# Nanobody variants against Methylobacterium formate dehydrogenase

Target, a formate dehydrogenase sequence from Methylobacterium: MSEPPADAETFLAATDTIAALRSDLSPLEAGLLAGLSLKLAADTRSFARVFALEHALVLRALEILVDLGLLATTARNARTQRCHYEATEEGQMLLRALRSEAAREHSRNS

Starting binder, a 116-residue nanobody (VHH): QVQLVESGGGLVRTGGSLRLSCAASGSTSSIFSTKWYRQAPGLQREWIATIYFSGLTKYASSVEGRFTGSRENEETVYLYLNNLEPEDTAVYYCEVQTFAGPKSYWGQGTQVTVSS

Backbone model:
Amino acid sequence: MSEPPADAETFLAATDTIAALRSDLSPLEAGLLAGLSLKLAADTRSFARVFALEHALVLRALEILVDLGLLATTARNARTQRCHYEATEEGQMLLRALRSEAAREHSRNS
Amino acid sequence: QVQLVESGGGLVRTGGSLRLSCAASGSTSSIFSTKWYRQAPGLQREWIATIYFSGLTKYASSVEGRFTGSRENEETVYLYLNNLEPEDTAVYYCEVQTFAGPKSYWGQGTQVTVSS
Repeated sequence: MSEPPADAETFLAATDTIAALRSDLSPLEAGLLAGLSLKLAADTRSFARVFALEHALVLRALEILVDLGLLATTARNARTQRCHYEATEEGQMLLRALRSEAAREHSRNS
Repeated sequence: QVQLVESGGGLVRTGGSLRLSCAASGSTSSIFSTKWYRQAPGLQREWIATIYFSGLTKYASSVEGRFTGSRENEETVYLYLNNLEPEDTAVYYCEVQTFAGPKSYWGQGTQVTVSS
């Protein structure tokens, strides 16, 4: 039928769920985590391209997530400023909470 | 800093239509989402629609099929209210979140009154 929108609905729902679990995060910060969880992007340039955002905004969001201890930078390209990132242990706990929320909805009898 | 102005409310007969707008000004940072809520006197504020930056929309079941949200541009979102009923009478608010901050911005609201 129609091409699924590149997980857009799933990504936006995950972003909203993360923001609800951590209300101190901006939508962009929650989106970086959601994108990582859904395997949509693991570096700042890829995330910026997929979501048509300014790379500088994504870099600032990554810095905040690093400062909060949710993500860690694994590589950096000094020329392009591209940063690769991964979830920390605390970040993984948050992403597990996201998945548990989805699992609770599925285990509920309809 | 973002300021929001809702407009387009008014008095309309049952079955009528209105177009609400939510216009953002001030900081031109990219908007992530615009959400519409309504509040009738004595009731809790009710979420009714979300319009994301991508154009994806979601609706509460109470309005799905009658209300349509659309993004005109980076600053302005419309909510088309069709087949209005007296129970749609409420103050309608928009809430904007930008990509950069967790803070939500709210307008002062626009009154919609549907007469029988």

The site combined helical target residues, including E9, L12, T15, D16, P27, L28 and F51, with loop residues such as D24, S26 and L53. The nanobody reached it with F32 in CDR1, Y52, F53, L56 and K58 in CDR2, and Q97, F99 and P102 in CDR3. Numbering runs sequentially along each chain and follows no antibody scheme.

All structures and effects on binding were computed by a predictive model, and none was measured. A script chose the changes, making each on the running best, which at first was the starting binder.

## 1. F32D and T98M

Binder F32 packed against target L12, T15 and P27, while T98 only grazed target P27. Relative to the running best, the F32D/T98M variant was predicted to bind far worse, and it was dropped. No reliable pose emerged. Putting a charge on a largely nonpolar patch was a plausible cause, but the two effects could not be separated.

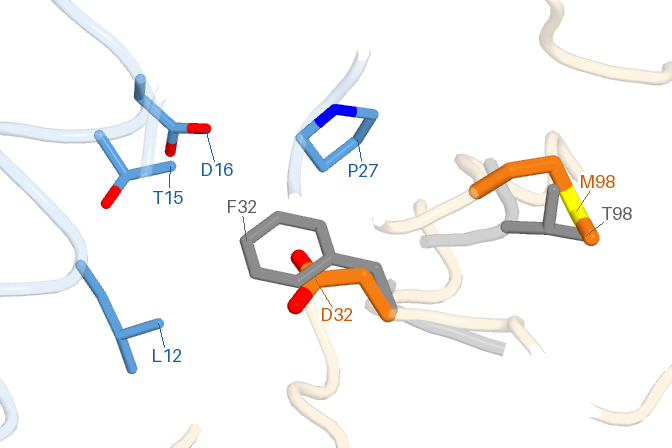
F32D and T98M overlaid on the earlier pose near target L12, T15, D16 and P27, with old side chains gray, new ones orange and target residues blue. Here and below, any dashes link polar atoms that lie close in one sampled model; the description keeps to bonds found in a majority of the models.

## 2. Y52N

In CDR2, Y52 lay against target L12 and D16 and hydrogen-bonded to D16. Following Y52N, the modelled complex was much less stable, so tyrosine stayed. The binder could not be placed with confidence. Asparagine can donate hydrogen bonds, but it probably lacked the reach and broad surface to serve both target residues.

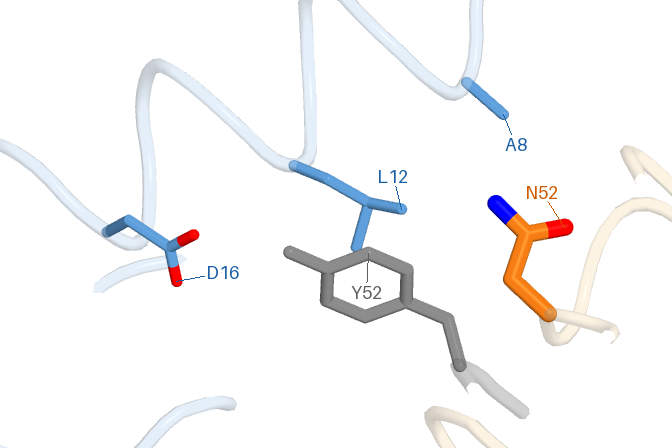
Y52N beside target A8, L12 and D16.

## 3. Y52E

Y52E put an acid in place of the same tyrosine, the partner of target L12 and D16. The prediction was that this would render the binder far less potent at binding than the running best, and it was discarded. There was no dependable pose. Glutamate likely repelled target D16 while offering L12 no ring to pack against.

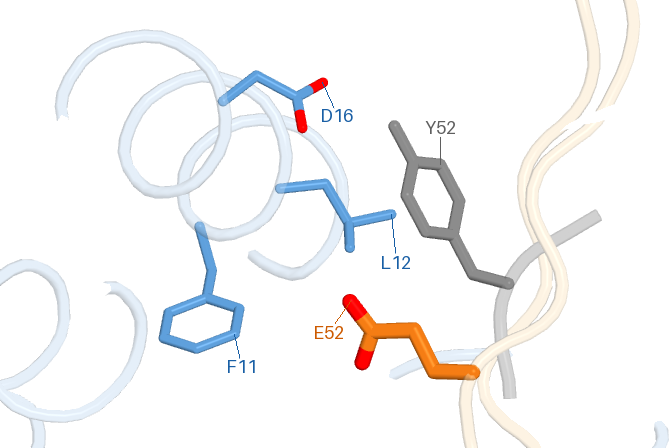
Y52E with target F11, L12 and D16.

## 4. L56R

Binder L56 rested on target E9 and L12. The L56R variant's predicted binding greatly underperformed the running best, so leucine remained. No convincing arrangement of the complex was found. Although arginine might in principle pair with target E9, the result suggested that compact nonpolar packing beside L12 mattered more.

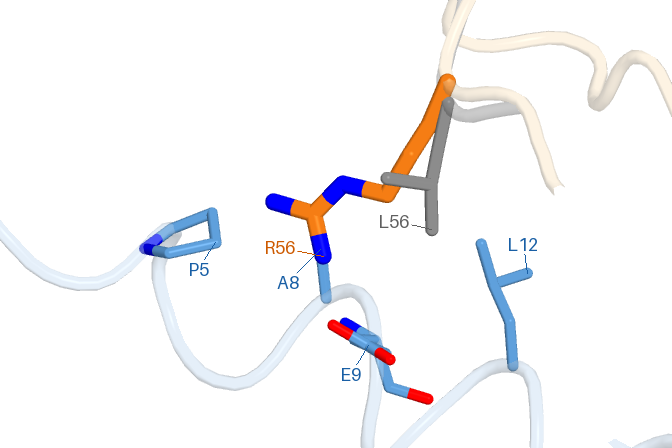
L56R overlaid on the earlier pose near target A8, E9 and L12.

## 5. Y52D

Y52D replaced the ring that touched target L12 and hydrogen-bonded to D16 with a short acid. Against the target, the variant performed far worse than the running best in the model and was set aside. Its pose was uncertain. Like glutamate, aspartate probably gave up the packing and brought negative charge toward an acidic partner.

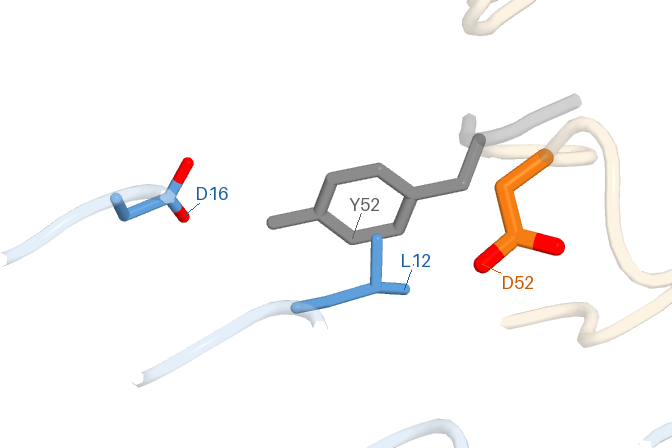
Y52D next to target L12 and D16.

## 6. F32Y

F32Y added a hydroxyl to the CDR1 ring that sat on target L12, T15 and P27. One would expect this variant, compared with the running best, to bind more tightly, and it became the new running best. Y32 kept all of that packing and gained a hydrogen bond to target D16. The benefit probably came from reaching a polar partner without giving up the aromatic surface.

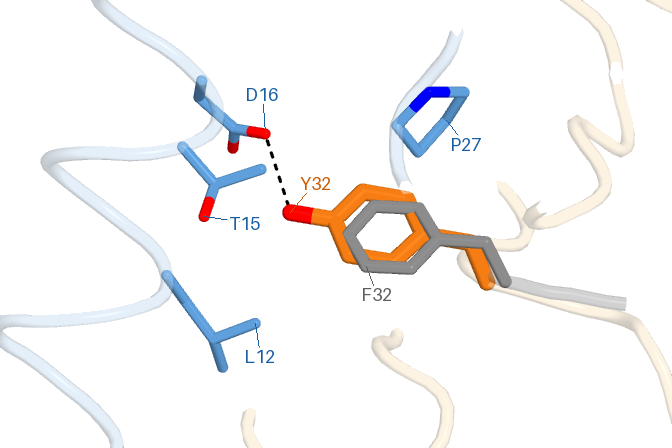
F32Y among target L12, T15, D16 and P27.

## 7. F53L and S54D

In the running best, now carrying Y32, binder F53 and S54 each only brushed target L12. Relative to that design, F53L with S54D was predicted to bind far worse, and neither was kept. No trustworthy pose resulted, and the faint original contacts did not explain the loss. The missing ring, the new charge or an altered CDR2 shape could each have contributed.

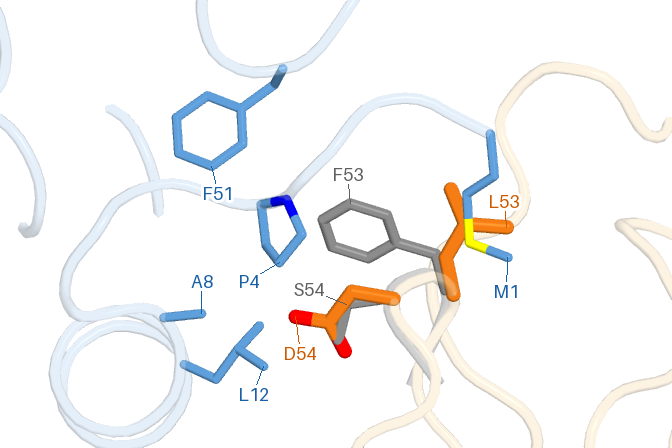
F53L and S54D overlaid on the earlier pose near target P4, A8, L12 and F51.

## 8. P102Y

In CDR3, P102 packed against D24 and S26 of a target loop. Following P102Y, the complex was computed to be much less stable, and proline was retained. The model settled on no clear binding mode. Proline restricts the backbone, so its removal may have loosened CDR3 as well as spoiling a close fit.

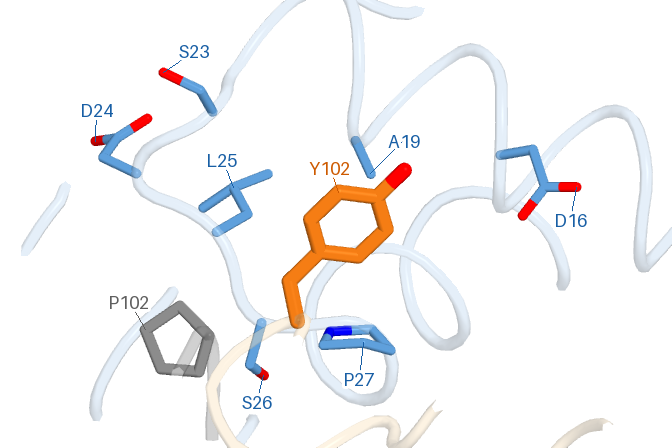
P102Y beside target S23, D24, L25, S26 and P27.

## 9. A100L

Binder A100 made only glancing contact with target S26. By prediction, A100L left the binder about as potent at binding as the running best, so the change was not carried forward. L100 packed against target L57. The position evidently had room for a larger side chain, but the new contact may have been too peripheral to matter.

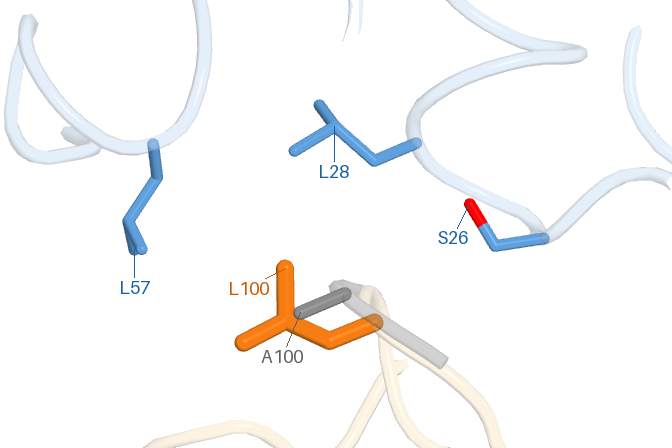
A100L with target S26, L28 and L57.

## 10. Y52L

Y52L put a nonpolar, branched side chain where tyrosine contacted target L12 and hydrogen-bonded to D16. The variant's modelled binding fell far short of the running best, and it was dropped. No reliable pose was obtained. Hydrophobic character alone seemed insufficient, since leucine has neither a flat ring nor a side-chain donor for target D16.

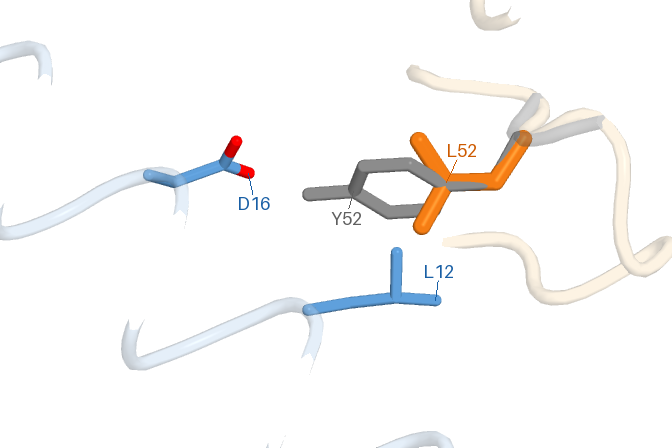
Y52L overlaid on the earlier pose at target L12 and D16.

## 11. Y32D

Binder Y32 covered target L12, T15 and P27 and hydrogen-bonded to D16. Against the target, the Y32D variant was predicted to perform worse than the running best, so tyrosine stayed. The binder adopted a different pose, in which D32 formed a salt bridge with target R76. Aspartate probably suited neither the original nonpolar patch nor nearby D16, and the alternative pose did not make up the difference.

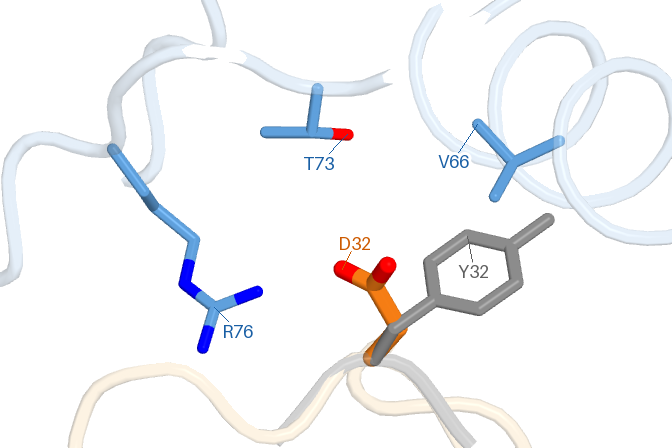
Y32D near target V66, T73 and R76, with the old binder overlaid on the new pose.

## 12. Y52A

Y52A trimmed the side chain that met target L12 and D16 to a methyl group. One would expect this variant to bind far more weakly than the running best, and it was not kept. Its placement was unresolved. Alanine adds neither charge nor bulk, which suggested that losing tyrosine's own contributions was enough to explain the results at this position.

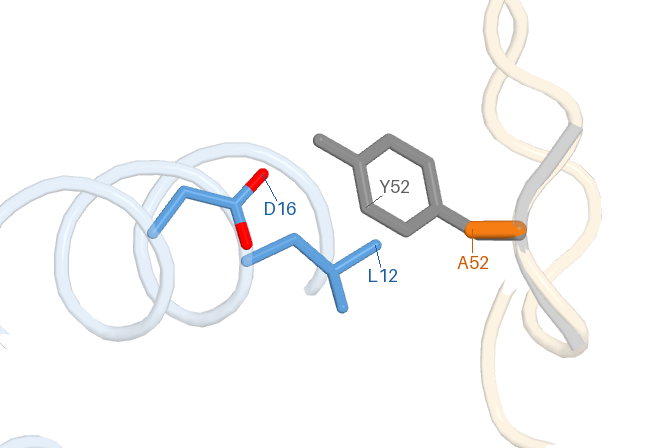
Y52A overlaid on the earlier pose at target L12 and D16.

## 13. F99Y

Binder F99 packed on target L28 and L53, with backbone hydrogen bonds to target S26 and L28. Relative to the running best, F99Y was predicted to bind far worse and was discarded. It yielded no credible pose. The change added only a hydroxyl, which may have ended up among the target's leucines without a polar partner.

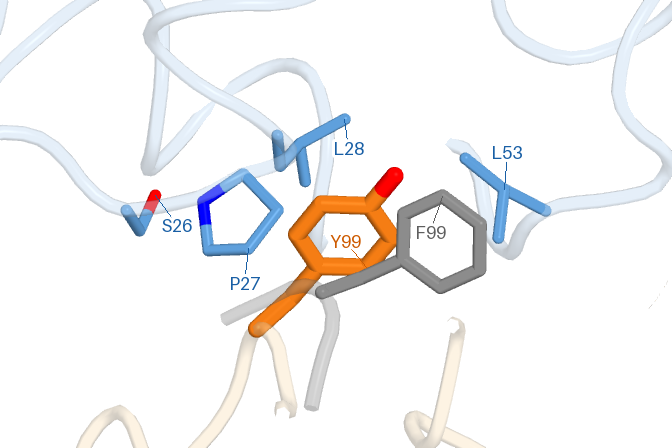
F99Y overlaid on the earlier pose near target S26, P27, L28 and L53.

## 14. P102L

P102L substituted leucine for the proline lying against target D24 and S26. Following this change, the predicted complex was much less stable, and the running best stood. The binder's position was again uncertain. With both an aromatic and an aliphatic replacement faring poorly, proline's compact shape or backbone constraint seemed the likely requirement.

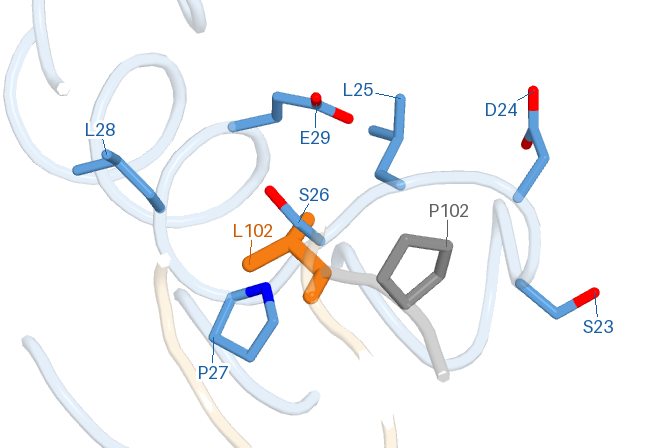
P102L overlaid on the earlier pose along target S23 to E29.

## 15. Y32R and P102G

This variant changed both Y32, which touched target L12, T15, D16 and P27, and P102, which touched target D24 and S26. According to the model, Y32R with P102G rendered the binder far less potent at binding than the running best, and both were dropped. No dependable pose emerged. Losing the aromatic ring, making CDR3 more flexible, or both could have been responsible.

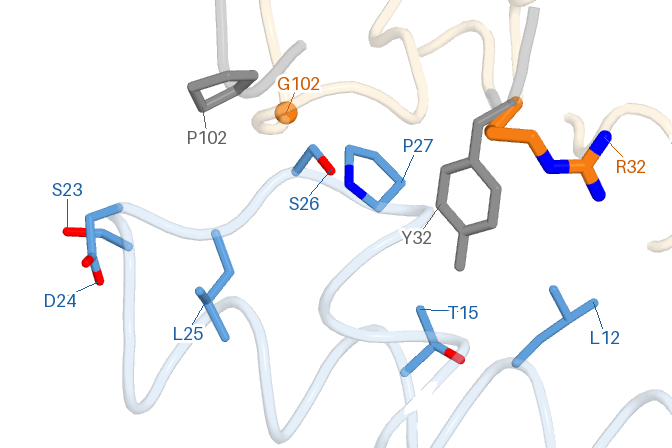
Y32R and P102G overlaid on the earlier pose near target L12, T15, D24, S26 and P27.

## 16. G101N

Binder G101 lightly touched target S26 and P27. The G101N variant's computed binding underperformed the running best by a wide margin, so glycine remained. There was no convincing pose, and such light contacts offered little explanation. CDR3 may have needed a backbone angle that favors glycine, or lacked space for a side chain here.

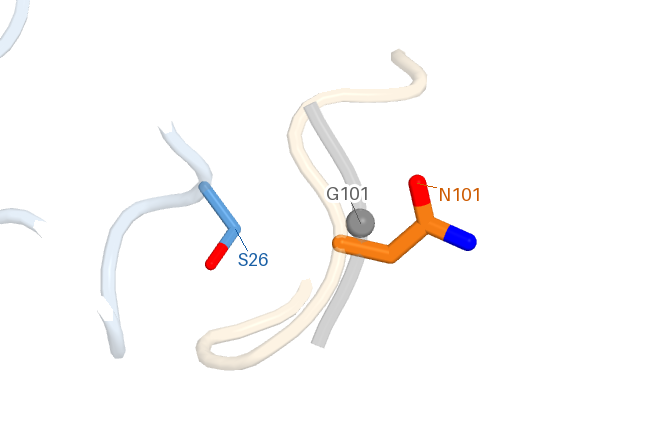
G101N overlaid on the earlier pose beside target S26.

## 17. L56I and T98F

Binder L56 packed on target E9 and L12, and T98 just reached target P27. Against the target, the L56I/T98F variant was predicted to perform far better than the running best, and both changes were carried forward. I56 kept the leucine's contacts and added target A8, while F98 still only grazed P27. Isoleucine's branching may have fitted the helix better, and phenylalanine may have supported CDR3 from within the binder. Neither was tried alone, so the gain belonged to the pair.

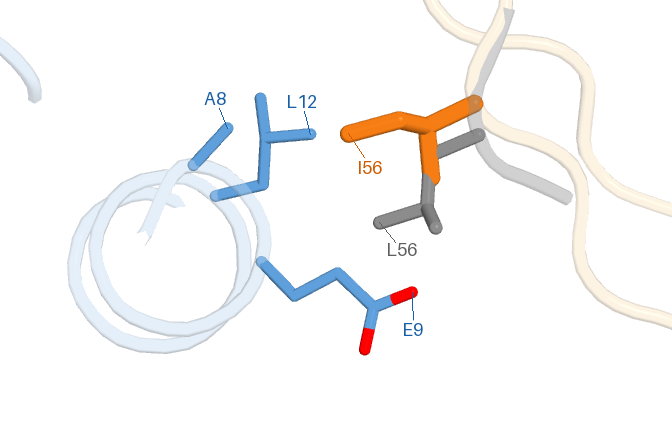
L56I against target A8, E9 and L12.

## 18. F99W

F99W enlarged the ring that lay on target L28 and L53, at a residue with backbone hydrogen bonds to target S26 and L28. One would expect this variant to bind more tightly than the running best, and it was adopted. W99 packed against target F11, P27, L28, F51 and L53, keeping the backbone bond to L28 but not the bond to S26. Elsewhere, binder F53 gained packing on target F51, and P102 lost its contact with target D24. The indole probably filled the hydrophobic pocket more fully, which implied that tyrosine's trouble here was the placement of its hydroxyl rather than size.

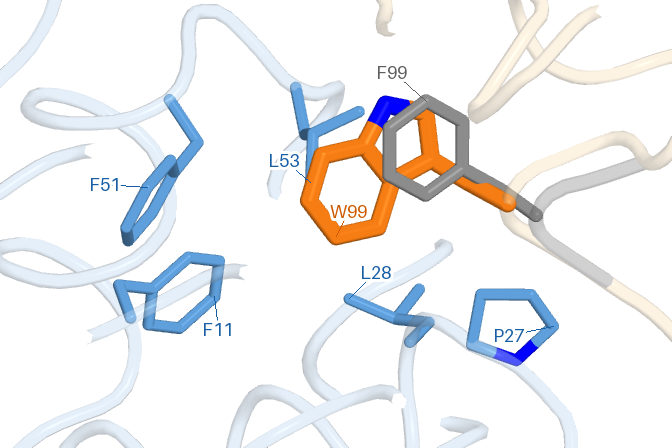
F99W among target F11, P27, L28, F51 and L53.

## The resulting design

The overall best carried F32Y, L56I, T98F and F99W. It was predicted to bind far better than the starting binder, with a confidently modelled interface.

Final sequence: QVQLVESGGGLVRTGGSLRLSCAASGSTSSIYSTKWYRQAPGLQREWIATIYFSGITKYASSVEGRFTGSRENEETVYLYLNNLEPEDTAVYYCEVQFWAGPKSYWGQGTQVTVSS

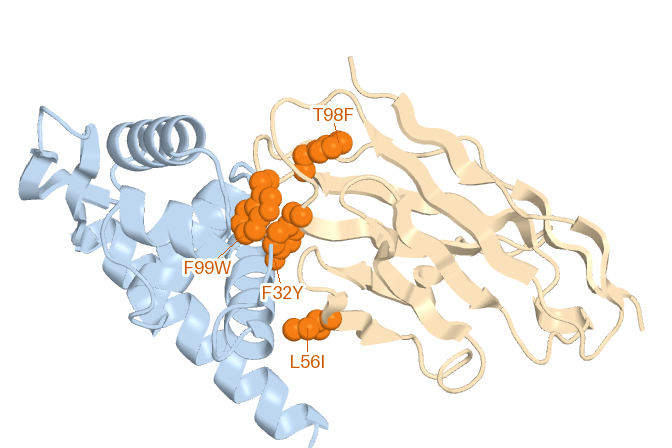
The whole final complex, with the target pale blue, the binder pale orange and side chains that differ from the start as orange spheres.

## What the target wants from a binder

The predictions favored tyrosine at binder positions 32 and 52, each packing on target L12 and hydrogen-bonding to D16, with Y32 also covering T15 and P27. At 99 they favored tryptophan, a large ring for the hydrophobic pocket formed by target F11, P27, L28, F51 and L53, together with a backbone hydrogen bond to L28.

Around that core, they favored a branched nonpolar residue at binder position 56, against target A8, E9 and L12, with isoleucine supported only in combination with F98. Binder G101 and P102 were best kept, possibly for the shape of CDR3. F53, on target L12 and F51, and Q97, on target P27, completed the interface, though neither was changed on its own. Position 100 accepted leucine without predicted benefit.

The predictions argued against acids at binder positions 32 and 52, smaller or nonaromatic residues at 52, arginine at 56, tyrosine at 99, and the replacements tried at 101 and 102. Despite the acidic residues at this site, no variant that introduced a charge, positive or negative, was predicted to bind better.